Researcher: A tyrosine sits amid the helical surface that this minibinder faces on WhiA, a DNA-binding protein from a Clostridiales bacterium.

The target sequence, possibly a single domain, is: MLVQKYVDGKTARAGNLMLANTDKSVSAAIRQYHDAVTLRDATCGFIGVPKEIKDVAEARIEHADISLDELVERLPEKITKSGLYHRLQKLHELAEKIREEGK

The starting binder is: MLSEEAKERIKKYINTFKSYMKGFGQILGRLAEQLEEGVEDDDKEKAQSKLDGIAYASRSMQADIEEFVRKIEEELSK

Predicted complex (target, then binder):
């Protein structure tokens, strides 16, 4: 197959570059978006969710594509980027708990 | 004949799917803009990085689409 021959070399190089250069920020945004939607839907609109987690999740749902520097500026409360990171980690933990309980 | 419970599950799956596709649209659109910026700047490393990001996001999106289709097919087969 002609396509397979040319793809093998380029695919290996592209795959290595994607993992090293892009994967972390794109995969993080996708994960955060998935976590936020999971939590929203499982809690019927964030009922019973701490406000600081709800605010971050809503912001990420509205702005799936922006950087963490931009995301922190969209929150109703001023927090540090470190504070945002910790809230995103908590969001992930809550979403993972929902996924485990849905099994 | 779909039960009321199955209809509610299907509606929930569809709502989640719509949300996921909206998010992927934003992510892919932004990556395309950044790819364009890289090309305009003659920054091949940035351009390749954003193209790789598009490829990664497309695979993640495909997985979500396949899961959605599987869930709907499962409900419709009952």

Modeller: That tyrosine is the target's Y33, which meets the binder's first helix. All structures and binding outcomes here are computational estimates, and none has been measured.

Researcher: How does F24→Y, in the binder's first helix, change affinity?

Modeller: It probably raises it, and this variant becomes the best design so far. Both rings rest against the target's I30, while the binder's S60 loses its contact there. The added hydroxyl finds no hydrogen-bond partner, so the contacts leave the gain unexplained.

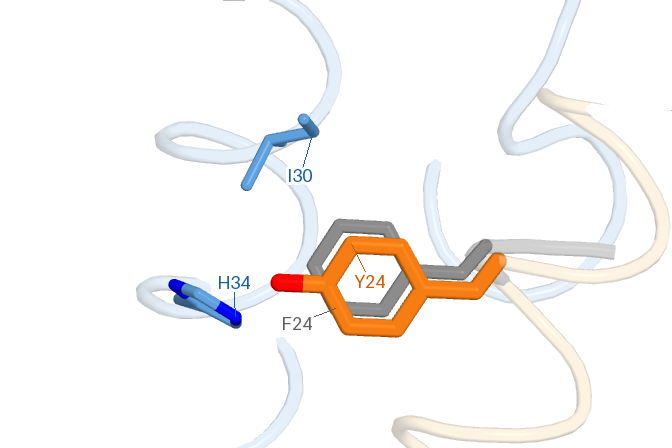
F24→Y near the target's I30 and H34, with the old side chain gray, the new one orange and target residues blue. In every panel, a dashed line is a polar contact in that particular model; the description keeps to bonds found in a majority of the models.

Researcher: Does binding rise after Q26→K with I27→D?

Modeller: No, it is predicted to fall sharply, and no reliable pose emerges. Q26 had hydrogen-bonded to the target's loop backbone at E62 and A64, and I27 lay against the target's I30 and A64. Losing those bonds or putting charge on a nonpolar patch could each be costly.

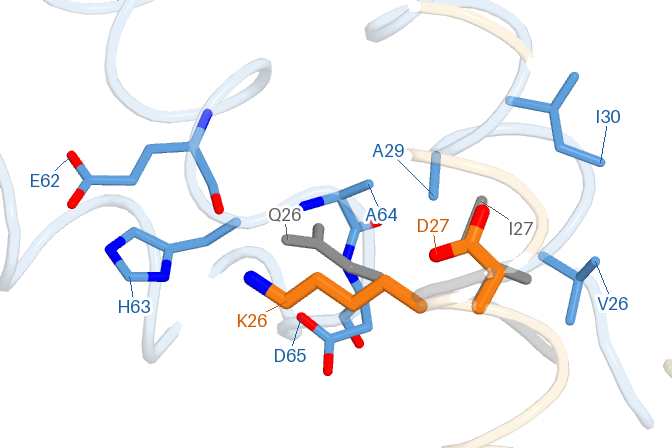
Q26→K and I27→D laid onto the earlier pose, near the target's I30, E62 and A64.

Researcher: Does binding survive S49→V intact?

Modeller: Yes, it is predicted to stay about the same, and serine stays. In the second helix, serine only grazes the target's T22 and D23, and valine grazes T22, so little seems at stake.

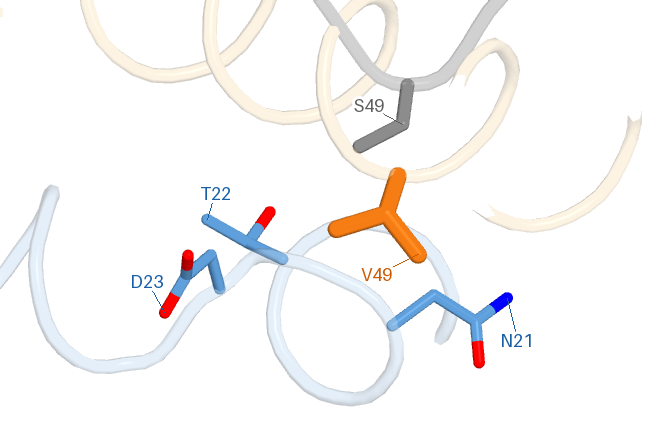
S49→V beside the target's T22 and D23.

Researcher: If the best design so far acquires Y20→D, which way does binding move?

Modeller: Steeply downward, most likely. The tyrosine lies across the target's Y33, H34 and V37, which the short, charged aspartate hardly reaches. A new salt bridge from the binder's R30 to the target's E70 evidently cannot compensate.

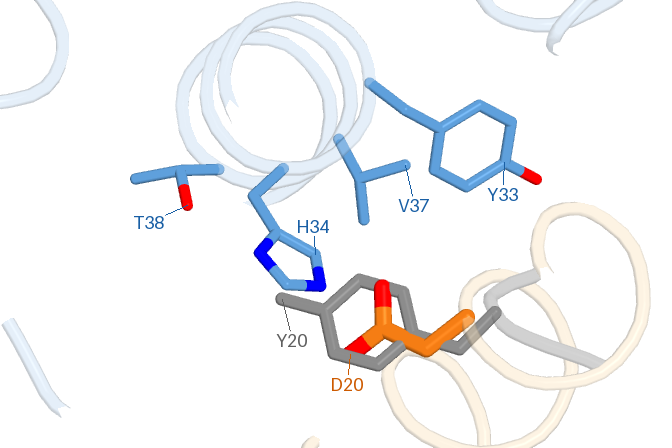
Y20→D facing the target's Y33, H34 and V37.

Researcher: What do K46→W and Y56→V together do to affinity?

Modeller: They probably raise it, and both carry forward. In the second helix, K46 had no lasting contact, whereas tryptophan meets the target's R13 and L17. Position 56 trades the target's L19, S27 and I30 for D23 and V26. The binder's D41 and D43 also form salt bridges with the target's R13. Added nonpolar burial may help, but neither replacement can be credited alone.

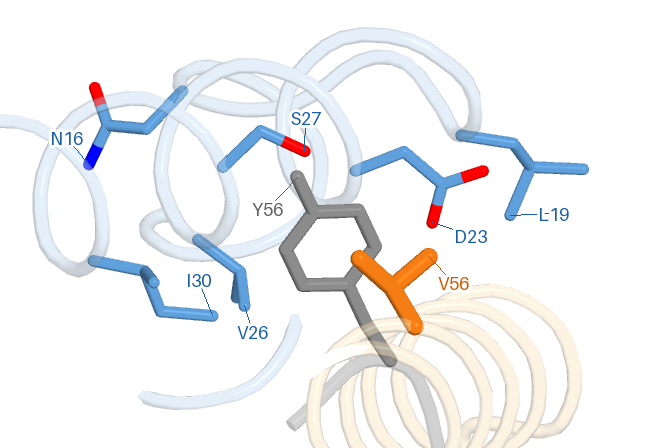
Y56→V among the target's L19, D23, V26, S27 and I30.

Researcher: Does binding increase with Q26→F and L31→Y?

Modeller: No, the predicted drop is large. Phenylalanine lies along the target's E62 to A64 but cannot make glutamine's hydrogen bonds. Position 31 gives up the target's V26 to hydrogen-bond with N21. The binder shifts, and its T16 and S19 lose bonds to the target's D41 and Y33. Either ring could be responsible.

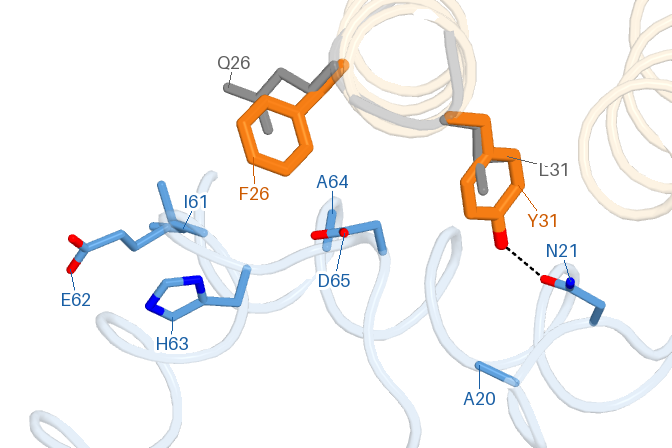
Q26→F and L31→Y, with the old binder laid onto the new pose, near the target's N21 and E62 to D65.

Researcher: Does binding hold up under R30→D?

Modeller: No, it is predicted to weaken greatly. The arginine rests against the target's D65. Aspartate still touches it, but now two negative charges sit together and presumably repel.

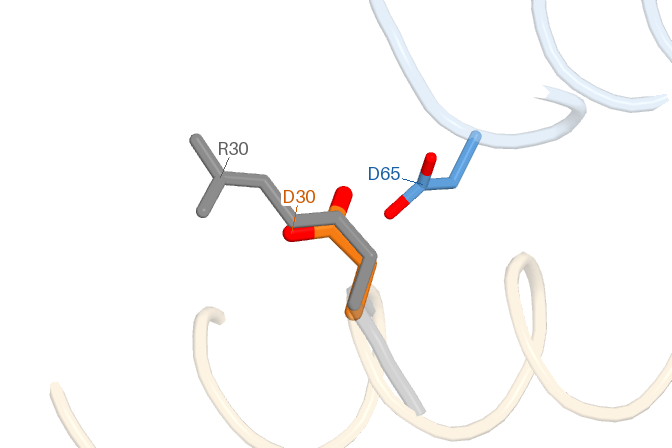
R30→D next to the target's D65.

Researcher: Suppose we add D52→S. Where does binding go?

Modeller: Upward, most likely, making this the best design so far. The second helix's D52 sat close to the target's D23, and serine hydrogen-bonds to it instead. The gain plausibly comes from exchanging repulsion for a polar partnership.

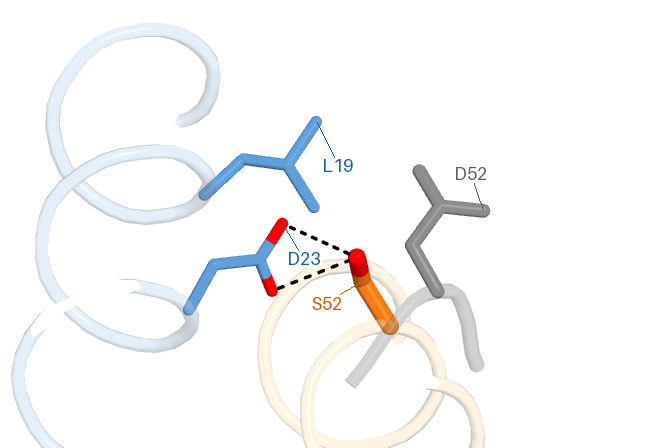
D52→S near the target's L19 and D23.

Researcher: How does affinity respond to Y24→N with I65→T?

Modeller: It probably falls. Asparagine loses the ring's contact with the target's I30, although the binder's I27 picks one up. Position 65 has no stable target contact either way. The missing ring is the more visible cause, but an effect on the binder's fold is possible.

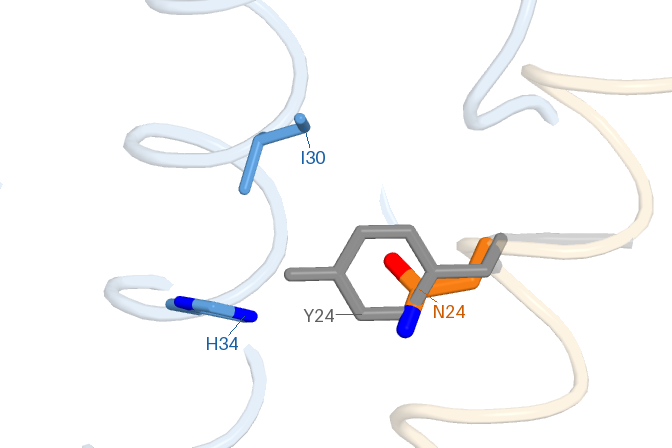
Y24→N near the target's I30 and H34.

Researcher: Does binding go up after Q26→N and S49→T?

Modeller: No, it is expected to fall. The shorter asparagine touches the target's D65 but loses both backbone hydrogen bonds, suggesting that reach matters. Position 49 moves from the target's L19 to M18 and T22, and the binder's K50 loses a hydrogen bond to T22, so the blame may be shared.

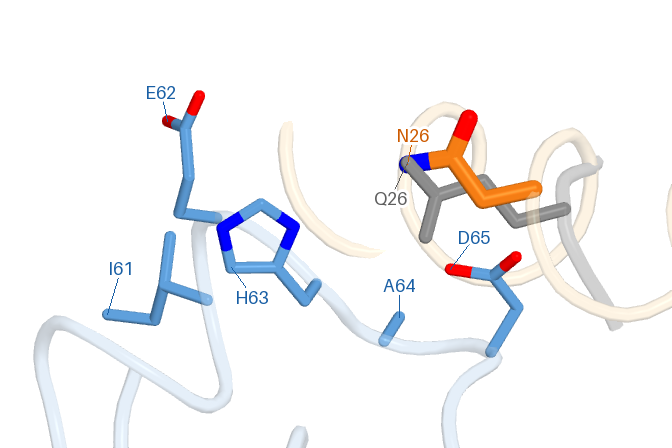
Q26→N beside the target's E62, A64 and D65.

Researcher: Does binding come through Y20→T and E40→P intact?

Modeller: No, it weakens markedly in the prediction. Threonine only brushes the target's Y33 and H34, and the pose shifts. Position 40 has no lasting target contact, though proline could disturb the end of the first helix. The result echoes Y20→D without isolating the ring's role.

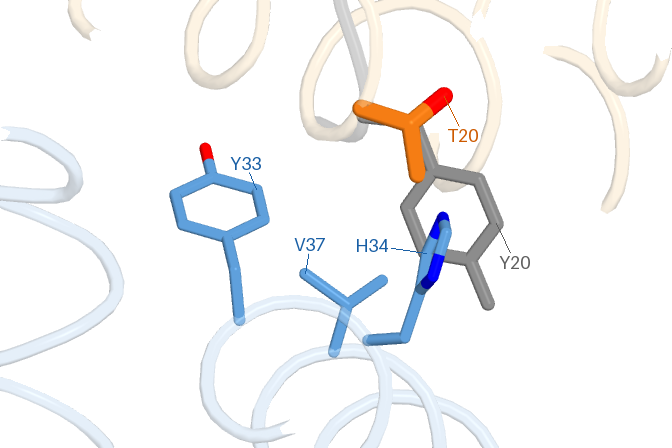
Y20→T, with the old binder laid onto the new pose, near the target's Y33, H34 and V37.

Researcher: With S60→A, which way would binding move?

Modeller: Probably nowhere, so serine stays. In the best design so far it touches the target's I30 again, and alanine barely does. Its hydroxyl appears dispensable.

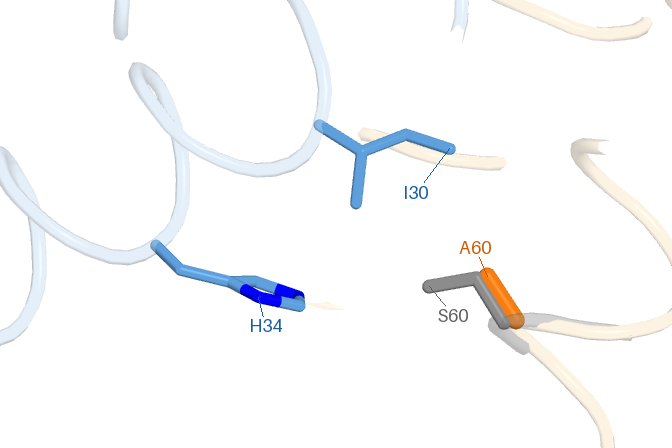
S60→A near the target's I30 and H34.

Researcher: How does Y24→L affect affinity?

Modeller: It probably lowers it. Leucine still meets the target's I30, but the binder's Y20 loses the target's Y33 and V37, and the binder's G23 loses its backbone bond to Y33. An aromatic ring here may help seat the neighbouring residues.

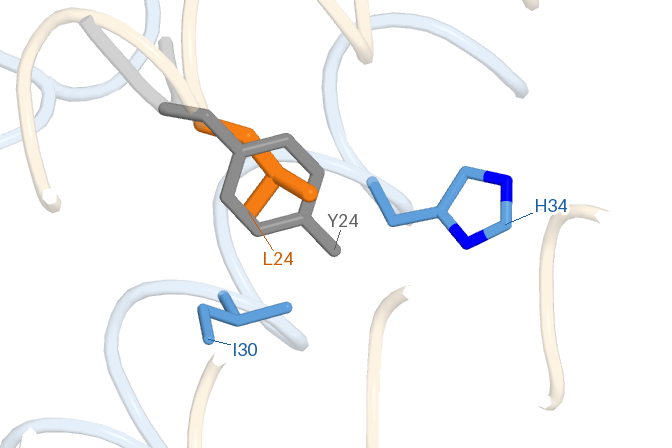
Y24→L near the target's I30 and H34.

Researcher: Does L28→F increase binding?

Modeller: No, predicted binding stays about level, and leucine is kept. Neither side chain makes a steady target contact, so the extra bulk seems to add nothing.

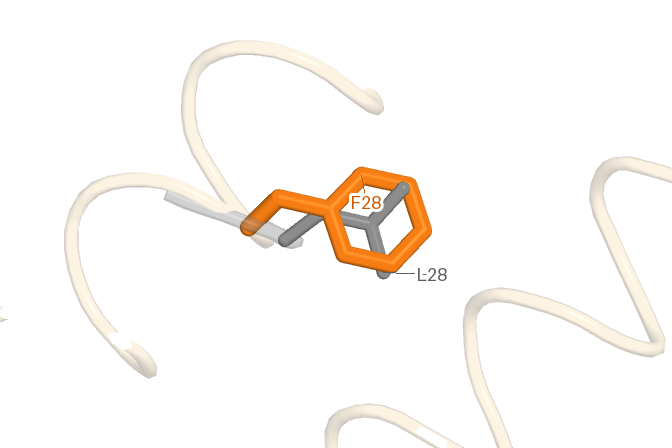
L28→F, with no target residue close enough to draw.

Researcher: Is binding preserved with D43→K and S49→G?

Modeller: No, it is predicted to weaken. Loop position 43 now has no persistent target contact with either charge. Glycine loosens serine's contact with the target's L19, and the binder's K50 loses its bond to the target's T22. Glycine may destabilize the helix, but the charge reversal could matter too.

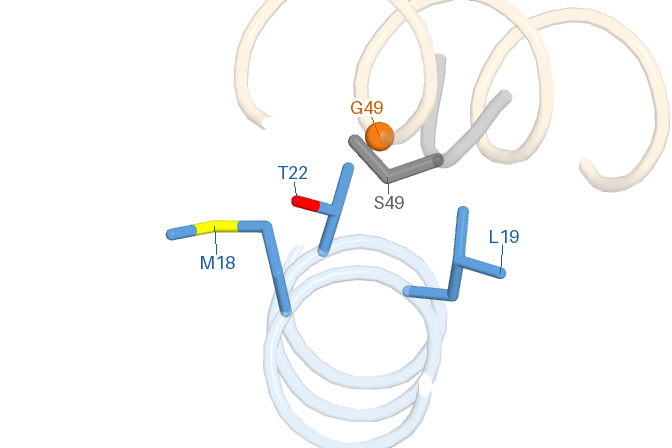
S49→G near the target's M18, L19 and T22.

Researcher: If the binder takes I27→Y, where does binding head?

Modeller: Far downward, most likely. Isoleucine touches the target's A64, while tyrosine also reaches V26, A29, I30 and D65 and hydrogen-bonds to N21. However, the pose shifts, and the binder's S19 loses the target's Y33, V37 and R40. The ring seems to fit only by displacing the helix.

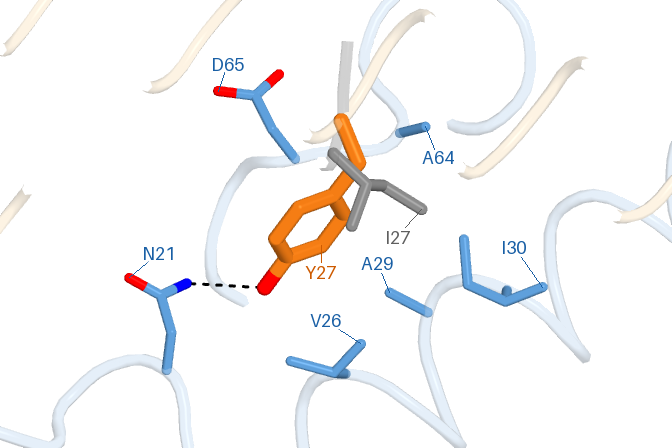
I27→Y among the target's N21, V26, I30, A64 and D65.

Researcher: Which design comes out best, and what does this target want?

Modeller: The one carrying F24→Y, K46→W, Y56→V and D52→S. It is predicted to bind far better than the start, with a confidently modelled interface.

Its sequence is: MLSEEAKERIKKYINTFKSYMKGYGQILGRLAEQLEEGVEDDDKEWAQSKLSGIAVASRSMQADIEEFVRKIEEELSK

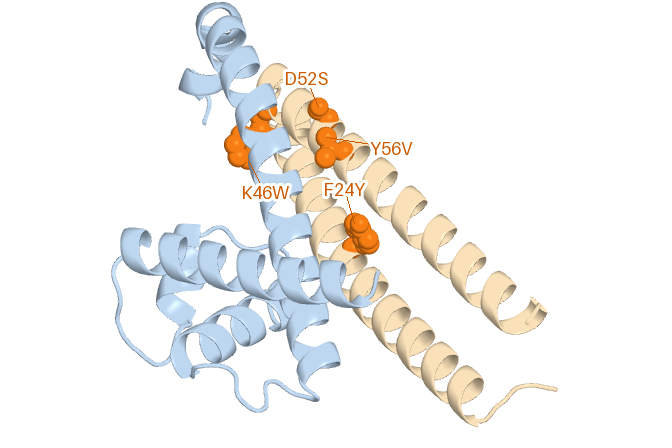
The final complex, with the target pale blue, the binder pale orange and side chains that differ from the start as orange spheres.

On the binder's first helix, the predictions favor tyrosine at 20 across the target's Y33, H34 and V37, and an aromatic ring, preferably tyrosine, at 24 against I30. They favor glutamine at 26 for the target's loop backbone, a compact nonpolar residue at 27, and arginine at 30 beside the target's D65. The binder's S19 and G23 supply hydrogen bonds to the target's Y33.

On the second helix, they favor serine at 52 opposite the target's D23, and W46 and V56 as a pair, which finally rest against the target's M18 and its D23 and V26, respectively. Positions 28, 49 and 60 tolerate the modest single replacements tried. The predictions argue against acids facing the target's D23 or D65, small polar residues at 20, and added bulk that gains local contacts while shifting the whole binder.